Mutating a minibinder against a RelE/ParE family toxin

The target is a type II toxin-antitoxin system RelE/ParE family toxin from Methanomicrobia: MNSFTIKIREPAEKRLRKFDKNIQKRFAIKIRKLKENPDIHGKPLRGSLHGYWELYFENKIRIMYSIDHNEKVVVIEAIRHKNEF

The starting binder is a 71-residue, three-helix minibinder: SVAERLERALRRVARRARRSGDKEALRRLLRRAARVLRRFERRFGGASEEIERAIEQLKNMIWMLKMRIEQ

Computed backbone of the complex, before any changes:
Amino acid sequence: MNSFTIKIREPAEKRLRKFDKNIQKRFAIKIRKLKENPDIHGKPLRGSLHGYWELYFENKIRIMYSIDHNEKVVVIEAIRHKNEF
Amino acid sequence: SVAERLERALRRVARRARRSGDKEALRRLLRRAARVLRRFERRFGGASEEIERAIEQLKNMIWMLKMRIEQ
């Protein structure tokens, strides 16, 4: 059983708190999946973003994360709506 | 191409963000890049899988840089 610890970057956490609380609760449920096999549940990004991963949430929200396999940590790096950037 | 030019500009922003204390200049560059990307997406969005992947990659780059600048 290889469980990962989830950490959230402060700027990403601040953006998460701007969503309503129902979205925040569903977000927490979704990212729990990254505690187990985080390299299966998301899509790896390429090129200049190599080393980062993307998980879709509710069709319209992109969760970008990184995986530290040595420390067993998944870091939530960014949260964005598909139309934001 | 527009996508390649935007990626190069964003890589320059990334290097400056790690070394520079002038965050407002970097925010202005990111806002300009975002405007260019919005026009590109409006014009060419949906044209091919390659173009769609490039657009999503650029969106991710802009967002990541915004988050790191505010760190």

The site spans target strands carrying E54, R62, M64 and E77 to R80, nearby loops carrying R46, L49, Y52 and F85, and a helix carrying P11. The binder initially meets it mostly through helix 3, while helix 2 touches target F85. All structures and binding outcomes here are computed predictions, not measurements. Mutations are always in the binder, and each mutant is built on and compared with the baseline, the best design so far.

1. On binder helix 3, K59 touches target R80, F85 and the K82 backbone, M61 touches target L49, and W63 covers target A78, I79, R80, E84 and F85. What do K59P, M61I and W63Y do to affinity? Result: They reduce predicted affinity and are discarded. No reliable binding pose emerges. Proline may disrupt the main contact helix, though its effect cannot be separated from the others.

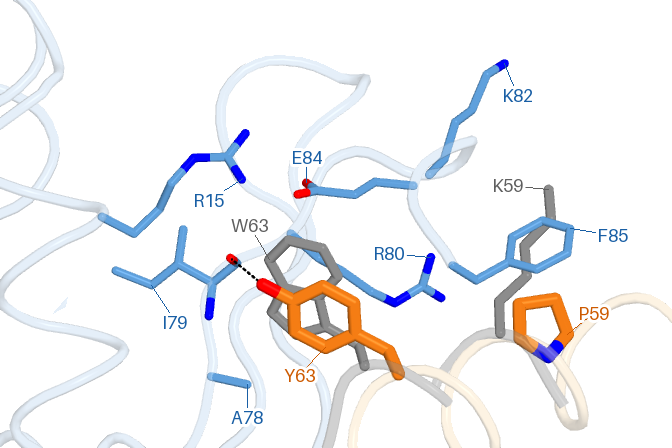
W63Y and K59P near target R80, K82 and F85, with old side chains gray, new ones orange and target residues blue. In every panel, a dashed line is a polar contact in that particular model; only those that persist from model to model count as bonds in the text.

2. Binder L37, on helix 2, and K59 both lie against target F85. What is the binding verdict on L37F with K59E? Result: Unfavorable, with weaker predicted binding, so the baseline stands. The complex is too uncertain to assign contacts. A larger ring might crowd target F85, and glutamate cannot donate lysine's hydrogen bond to the target K82 backbone.

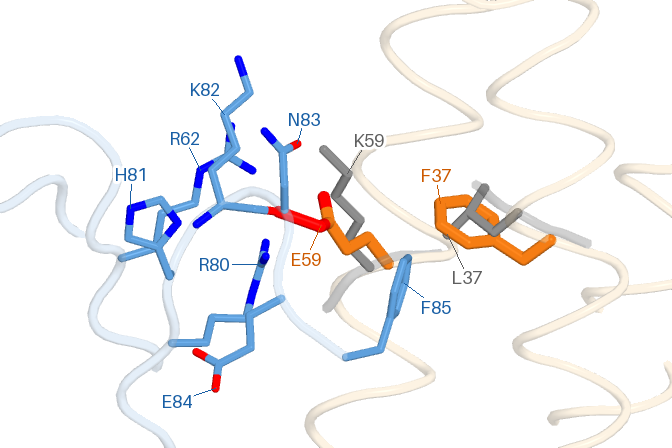
K59E and L37F near target R80, K82 and F85.

3. On binder helix 3, N60 hydrogen-bonds to target E54 and R80, M67 touches target P11 and A78, and R68 hydrogen-bonds to target Y52. Would N60I, M67F and R68H make binding worse or better? Result: Far worse, by prediction, and none is kept. The binder cannot be placed reliably. One plausible cause is that isoleucine lacks asparagine's hydrogen-bonding amide.

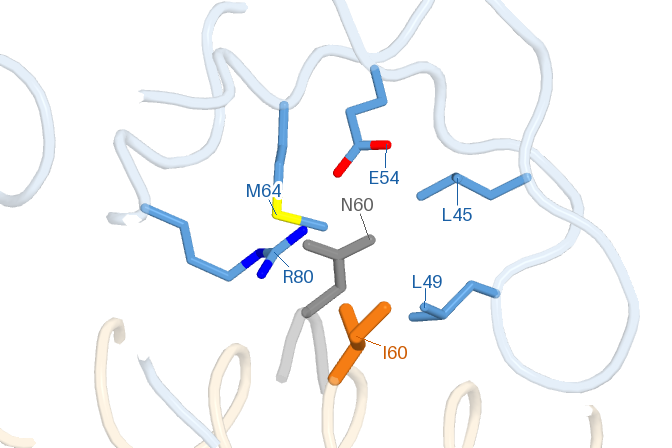
N60I near target E54, M64 and R80.

4. On binder helix 1, E7 grazes target S48 and A17 makes no lasting contact. Is complex formation favored or disfavored by E7D with A17F? Result: Strongly favored in the model, and this mutant becomes the baseline. D7 forms a salt bridge with target R46, while F17 stays off the interface. The pose shifts, bringing binder N60 against target R62 and binder M61 against target L45 and R46, although binder Q57 and K59 lose hydrogen bonds to the target backbone. The new charge pair and seating may explain the gain, but neither mutation is tested alone.

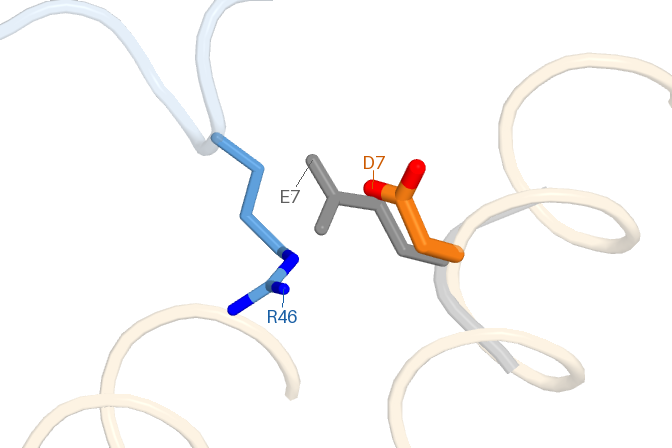
E7D near target R46, with the old binder laid onto the new pose.

5. Binder W63 now touches target M64, R80, E84 and F85 and hydrogen-bonds to the target I79 backbone. Does W63I make this a better binder? Result: Yes, it is predicted to, and it joins the baseline. I63 sits among target M64, A78, R80 and F85. The pose shifts again, restoring binder Q57's bond to the target R46 backbone and breaking binder D7's salt bridge. A compact, branched side chain seems to suit this largely nonpolar patch better than a broad ring.

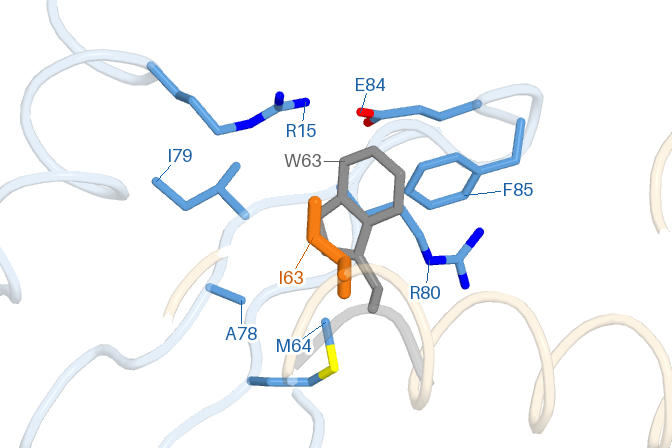
W63I among target M64, A78, R80 and F85.

6. On binder helix 3, R53 has no consistent partner and M61 rests on target L49. Is there any binding penalty from R53E with M61V? Result: None is predicted, and no bonus either, so the baseline stands. E53 finds no steady partner, and V61 still touches target L49, now joined by binder Q57. A smaller hydrophobic residue appears sufficient here.

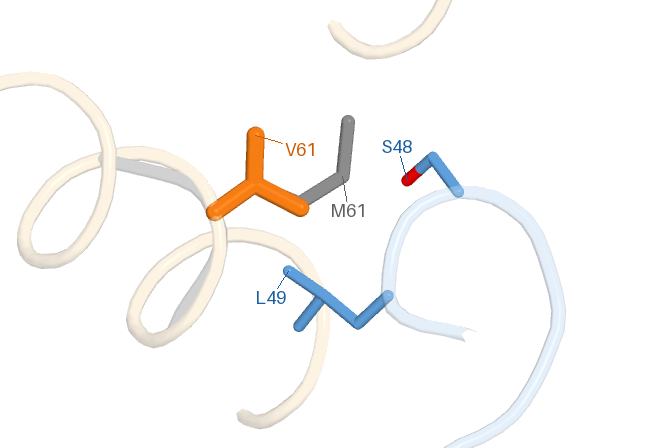
M61V beside target S48 and L49.

7. Binder R11, on helix 1, only brushes target S48. What does R11K do to affinity? Result: It sharply reduces predicted affinity and is dropped. K11 keeps the positive charge and settles against target S48, so the contacts do not explain the loss.

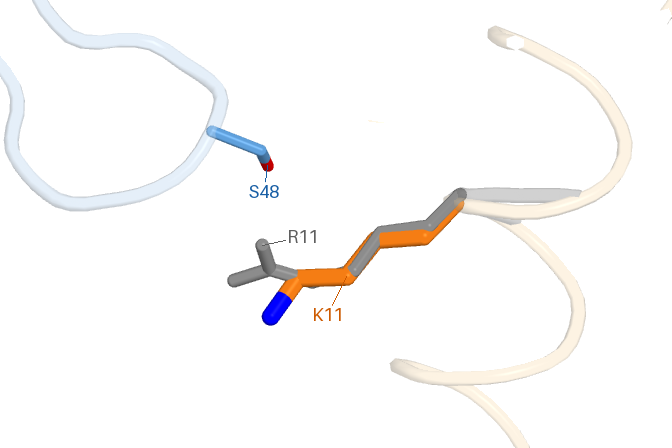
R11K beside target S48.

8. Binder M64, on helix 3, lies against target L49, Y52, M64 and E77. What is the binding verdict on M64L? Result: Indifferent, with no real predicted change, so methionine stays. L64 keeps those contacts except target L49, which binder Q57 picks up. Leucine probably offers a similar nonpolar surface.

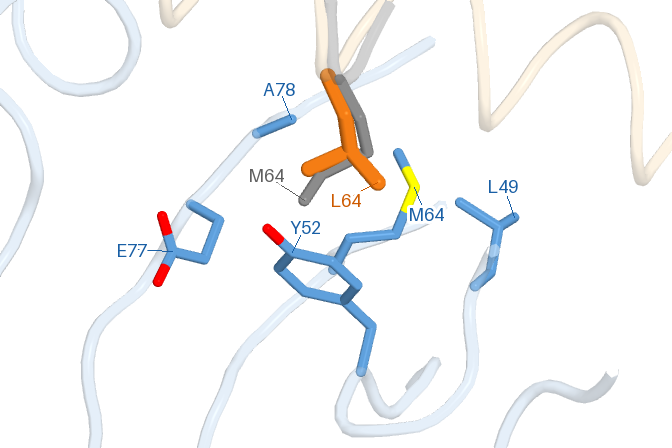
Binder M64L among target L49, Y52, M64 and E77.

9. Binder A34, on helix 2, touches target F85, while K59 reaches target R80, F85 and the K82 backbone. Would A34P with K59I make binding worse or better? Result: Far worse in the model, and both are discarded. Both new residues touch target F85, but I59 loses its other partners, and binder Q57 and N60 lose hydrogen bonds to target R46 and E54, respectively. Helix strain from proline, the loss of lysine's reach, or both could be responsible.

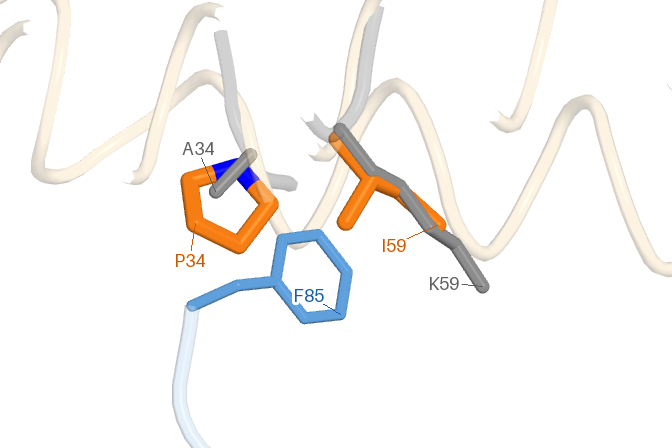
K59I and A34P near target F85, with the old binder laid onto the new pose.

10. Binder V36, on helix 2, and R53 lack steady contacts, while R68 hydrogen-bonds to target Y52. Is complex formation favored or disfavored by V36I, R53E and R68D? Result: Favored, by prediction, and all three enter the baseline. E53 forms a salt bridge with target R46, and D68 forms one with target R9, while I36 stays off the interface. Binder Q71 and the M67 backbone also hydrogen-bond to target R9. Facing target arginines with acids probably helps, but no single mutation can take the credit, and R53E brought no gain alongside M61V in mutant 6.

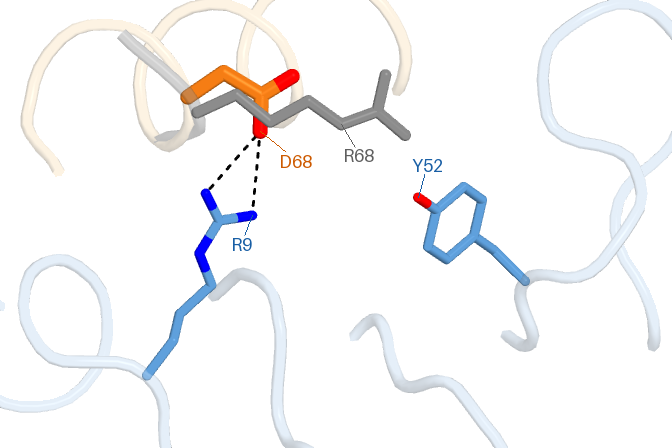
R68D near target R9 and Y52.

11. Binder I62, on helix 3, leans on target F85. Is there any binding penalty from I62F? Result: Yes, a penalty is predicted, so isoleucine stays. F62 still touches target F85, and binder L37 and I63 gain contacts with target F85 and R15, respectively. These additions do not explain the decline, though the larger ring may fit less comfortably.

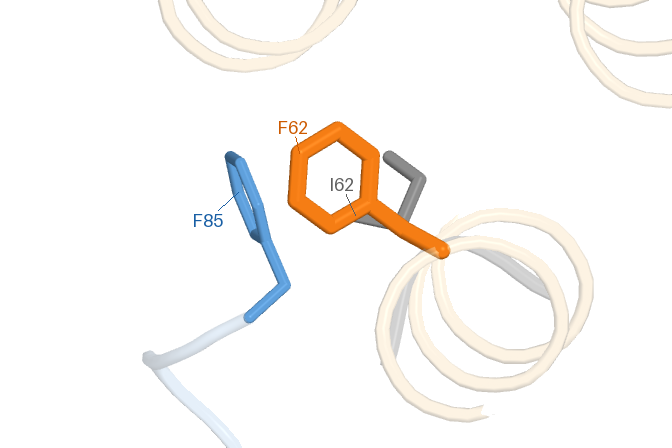
I62F beside target F85.

12. Binder A34 touches target F85, M61 touches target L49, and E70, at the end of helix 3, touches target P11. Do A34E, M61V and E70A make a better binder? Result: No, a worse one is predicted, and the baseline stands. Each keeps its partner and binder D7 bonds to target S48, but the binder M67 backbone loses its bond to target R9. Since M61V was tolerated in mutant 6, suspicion falls on the shortened residue 70 or the new charge beside target F85.

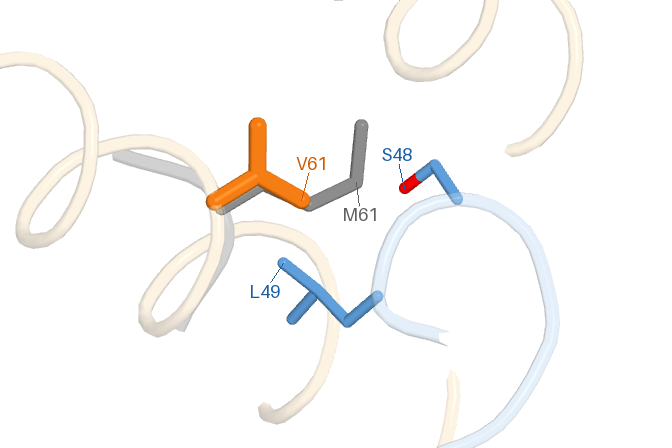
M61V near target S48 and L49.

13. Binder R38, on helix 2, lies against target F85. What does R38I do to affinity? Result: It greatly reduces predicted affinity and is dropped. I38 still touches that ring, but binder I63 loses target A78, and the binder M67 backbone loses target R9. Arginine's long, flexible, cationic side chain may suit the target's final aromatic residue better than a short branched one.

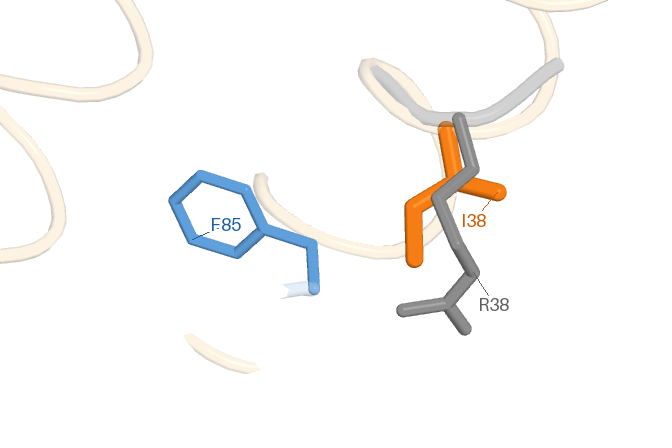
R38I beside target F85.

14. Binder N60 hydrogen-bonds to target E54 and R80, I63 sits among target M64, A78, R80 and F85, and D68 pairs with target R9. What is the binding verdict on N60D, I63F and D68R? Result: Unfavorable, with much weaker predicted binding, so none is kept. D60 forms salt bridges with target R62 and R80 but lies near the like-charged target E54, and binder E56 loses its bridge to target R62. F63 trades target M64 and F85 for R15 and E84, and R68 trades target R9 for Y52. Repulsion, excess bulk and lost salt bridges could all contribute.

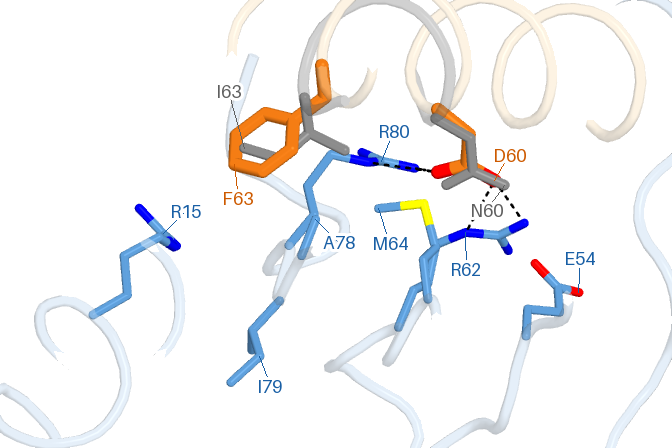
I63F and N60D near target R15, E54, R62 and R80.

15. Binder R38 touches target F85, and Q57, on helix 3, meets target L49 and the R46 backbone. Binder M64 touches target Y52, M64 and E77. Would R38G, Q57I and M64W make binding worse or better? Result: Far worse, as computed, and the baseline stands. There is no dependable pose to inspect. Glycine may loosen helix 2, isoleucine cannot make glutamine's hydrogen bond, and tryptophan may be too large.

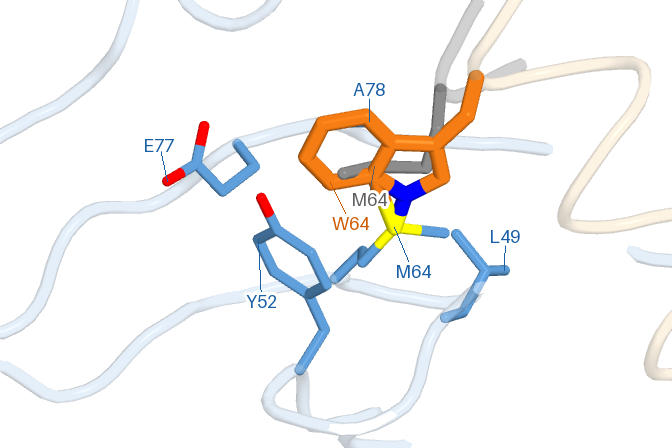
Binder M64W near target Y52, M64 and E77.

16. Binder Q57 and K59 hydrogen-bond to the target backbone at R46 and K82, respectively, and binder E70 touches target P11. Is complex formation favored or disfavored by Q57E, K59Y and E70S? Result: Strongly disfavored in the model, so all are discarded. The binding geometry is uncertain, but disturbing both backbone bonds could plausibly unseat helix 3.

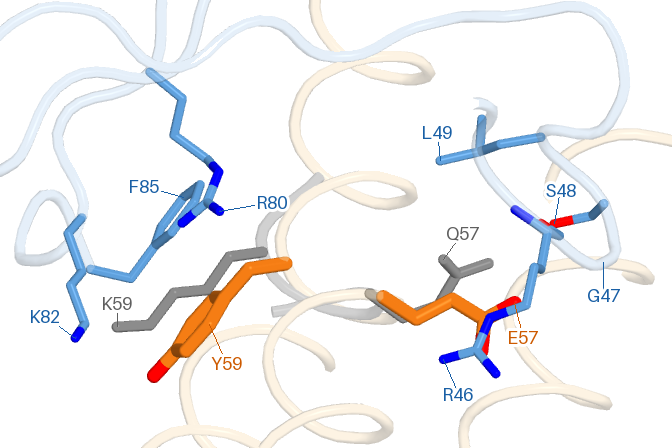
K59Y and Q57E near target R46, L49, K82 and F85.

17. Binder A34 rests on target F85, while Q57 touches target L49 and bonds to the target R46 backbone. Is there any binding penalty from A34E with Q57D? Result: Yes, a large predicted penalty, and neither is kept. No trustworthy pose results. Aspartate lacks glutamine's reach and hydrogen-bond donor, and glutamate may be a poor neighbor for an aromatic ring.

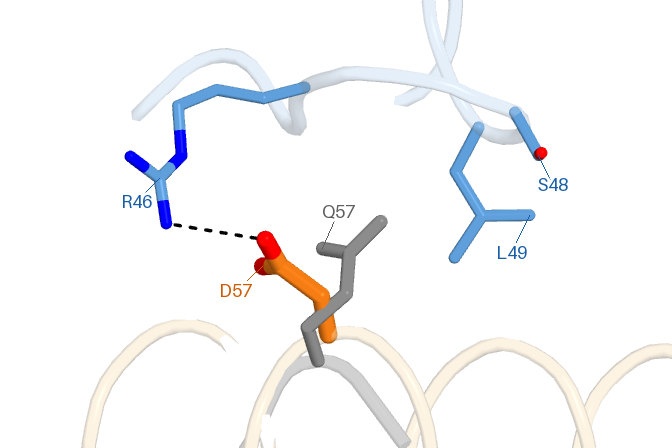
Q57D near target R46, S48 and L49.

18. Binder R11 now rests on target S48, and binder M64 touches target Y52, M64 and E77. Do R11L and M64L make a better binder? Result: No, predicted binding is about the same, and the baseline stands. L11 keeps its contact, L64 loses target E77, and binder D7 and Q57 gain hydrogen bonds to target S48. Position 11 apparently needs no positive charge, which leaves the loss with lysine unexplained.

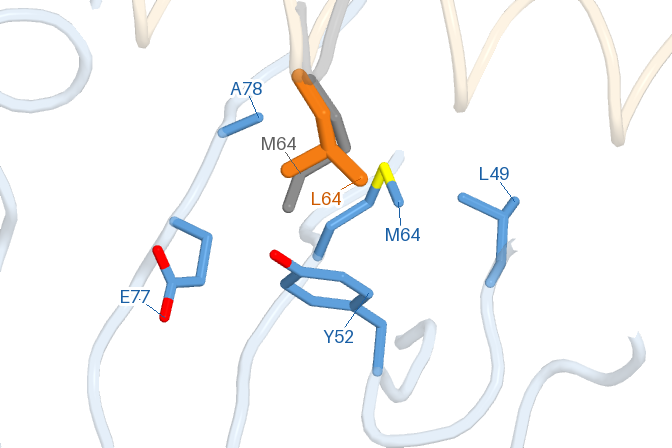
Binder M64L near target Y52, M64 and E77.

The best design overall is mutant 10, which carries E7D, A17F, V36I, R53E, W63I and R68D and is predicted to bind far better than the start, with a confidently modeled interface: SVAERLDRALRRVARRFRRSGDKEALRRLLRRAARILRRFERRFGGASEEIEEAIEQLKNMIIMLKMDIEQ

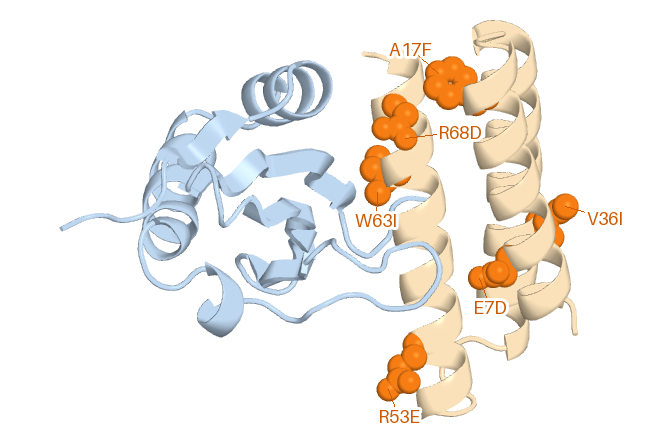
The final complex, with the target pale blue, the binder pale orange and side chains that differ from the start as orange spheres.

The predictions favor an interface carried by binder helix 3. Its nonpolar center suits medium-sized side chains: isoleucine at 62 and 63, methionine or leucine at 64, and methionine or valine at 61. The best model also keeps binder Q57, K59 and N60 for hydrogen bonds and M67 against the target helix. It places acids at 53, 56 and 68, opposite target R46, R62 with R80, and R9, respectively. These latter preferences are less certain, because position 56 never varies and the others change only in combination. On binder helix 2, the predictions favor a small A34 and a long, cationic R38 beside target F85.

They argue against aromatic bulk at binder positions 62 and 63, isoleucine at 38 and lysine at 11. On the weaker evidence of combined mutations, they also disfavor proline in the contact helices, glutamate at 34, and replacing the hydrogen-bond donors at 57, 59 and 60.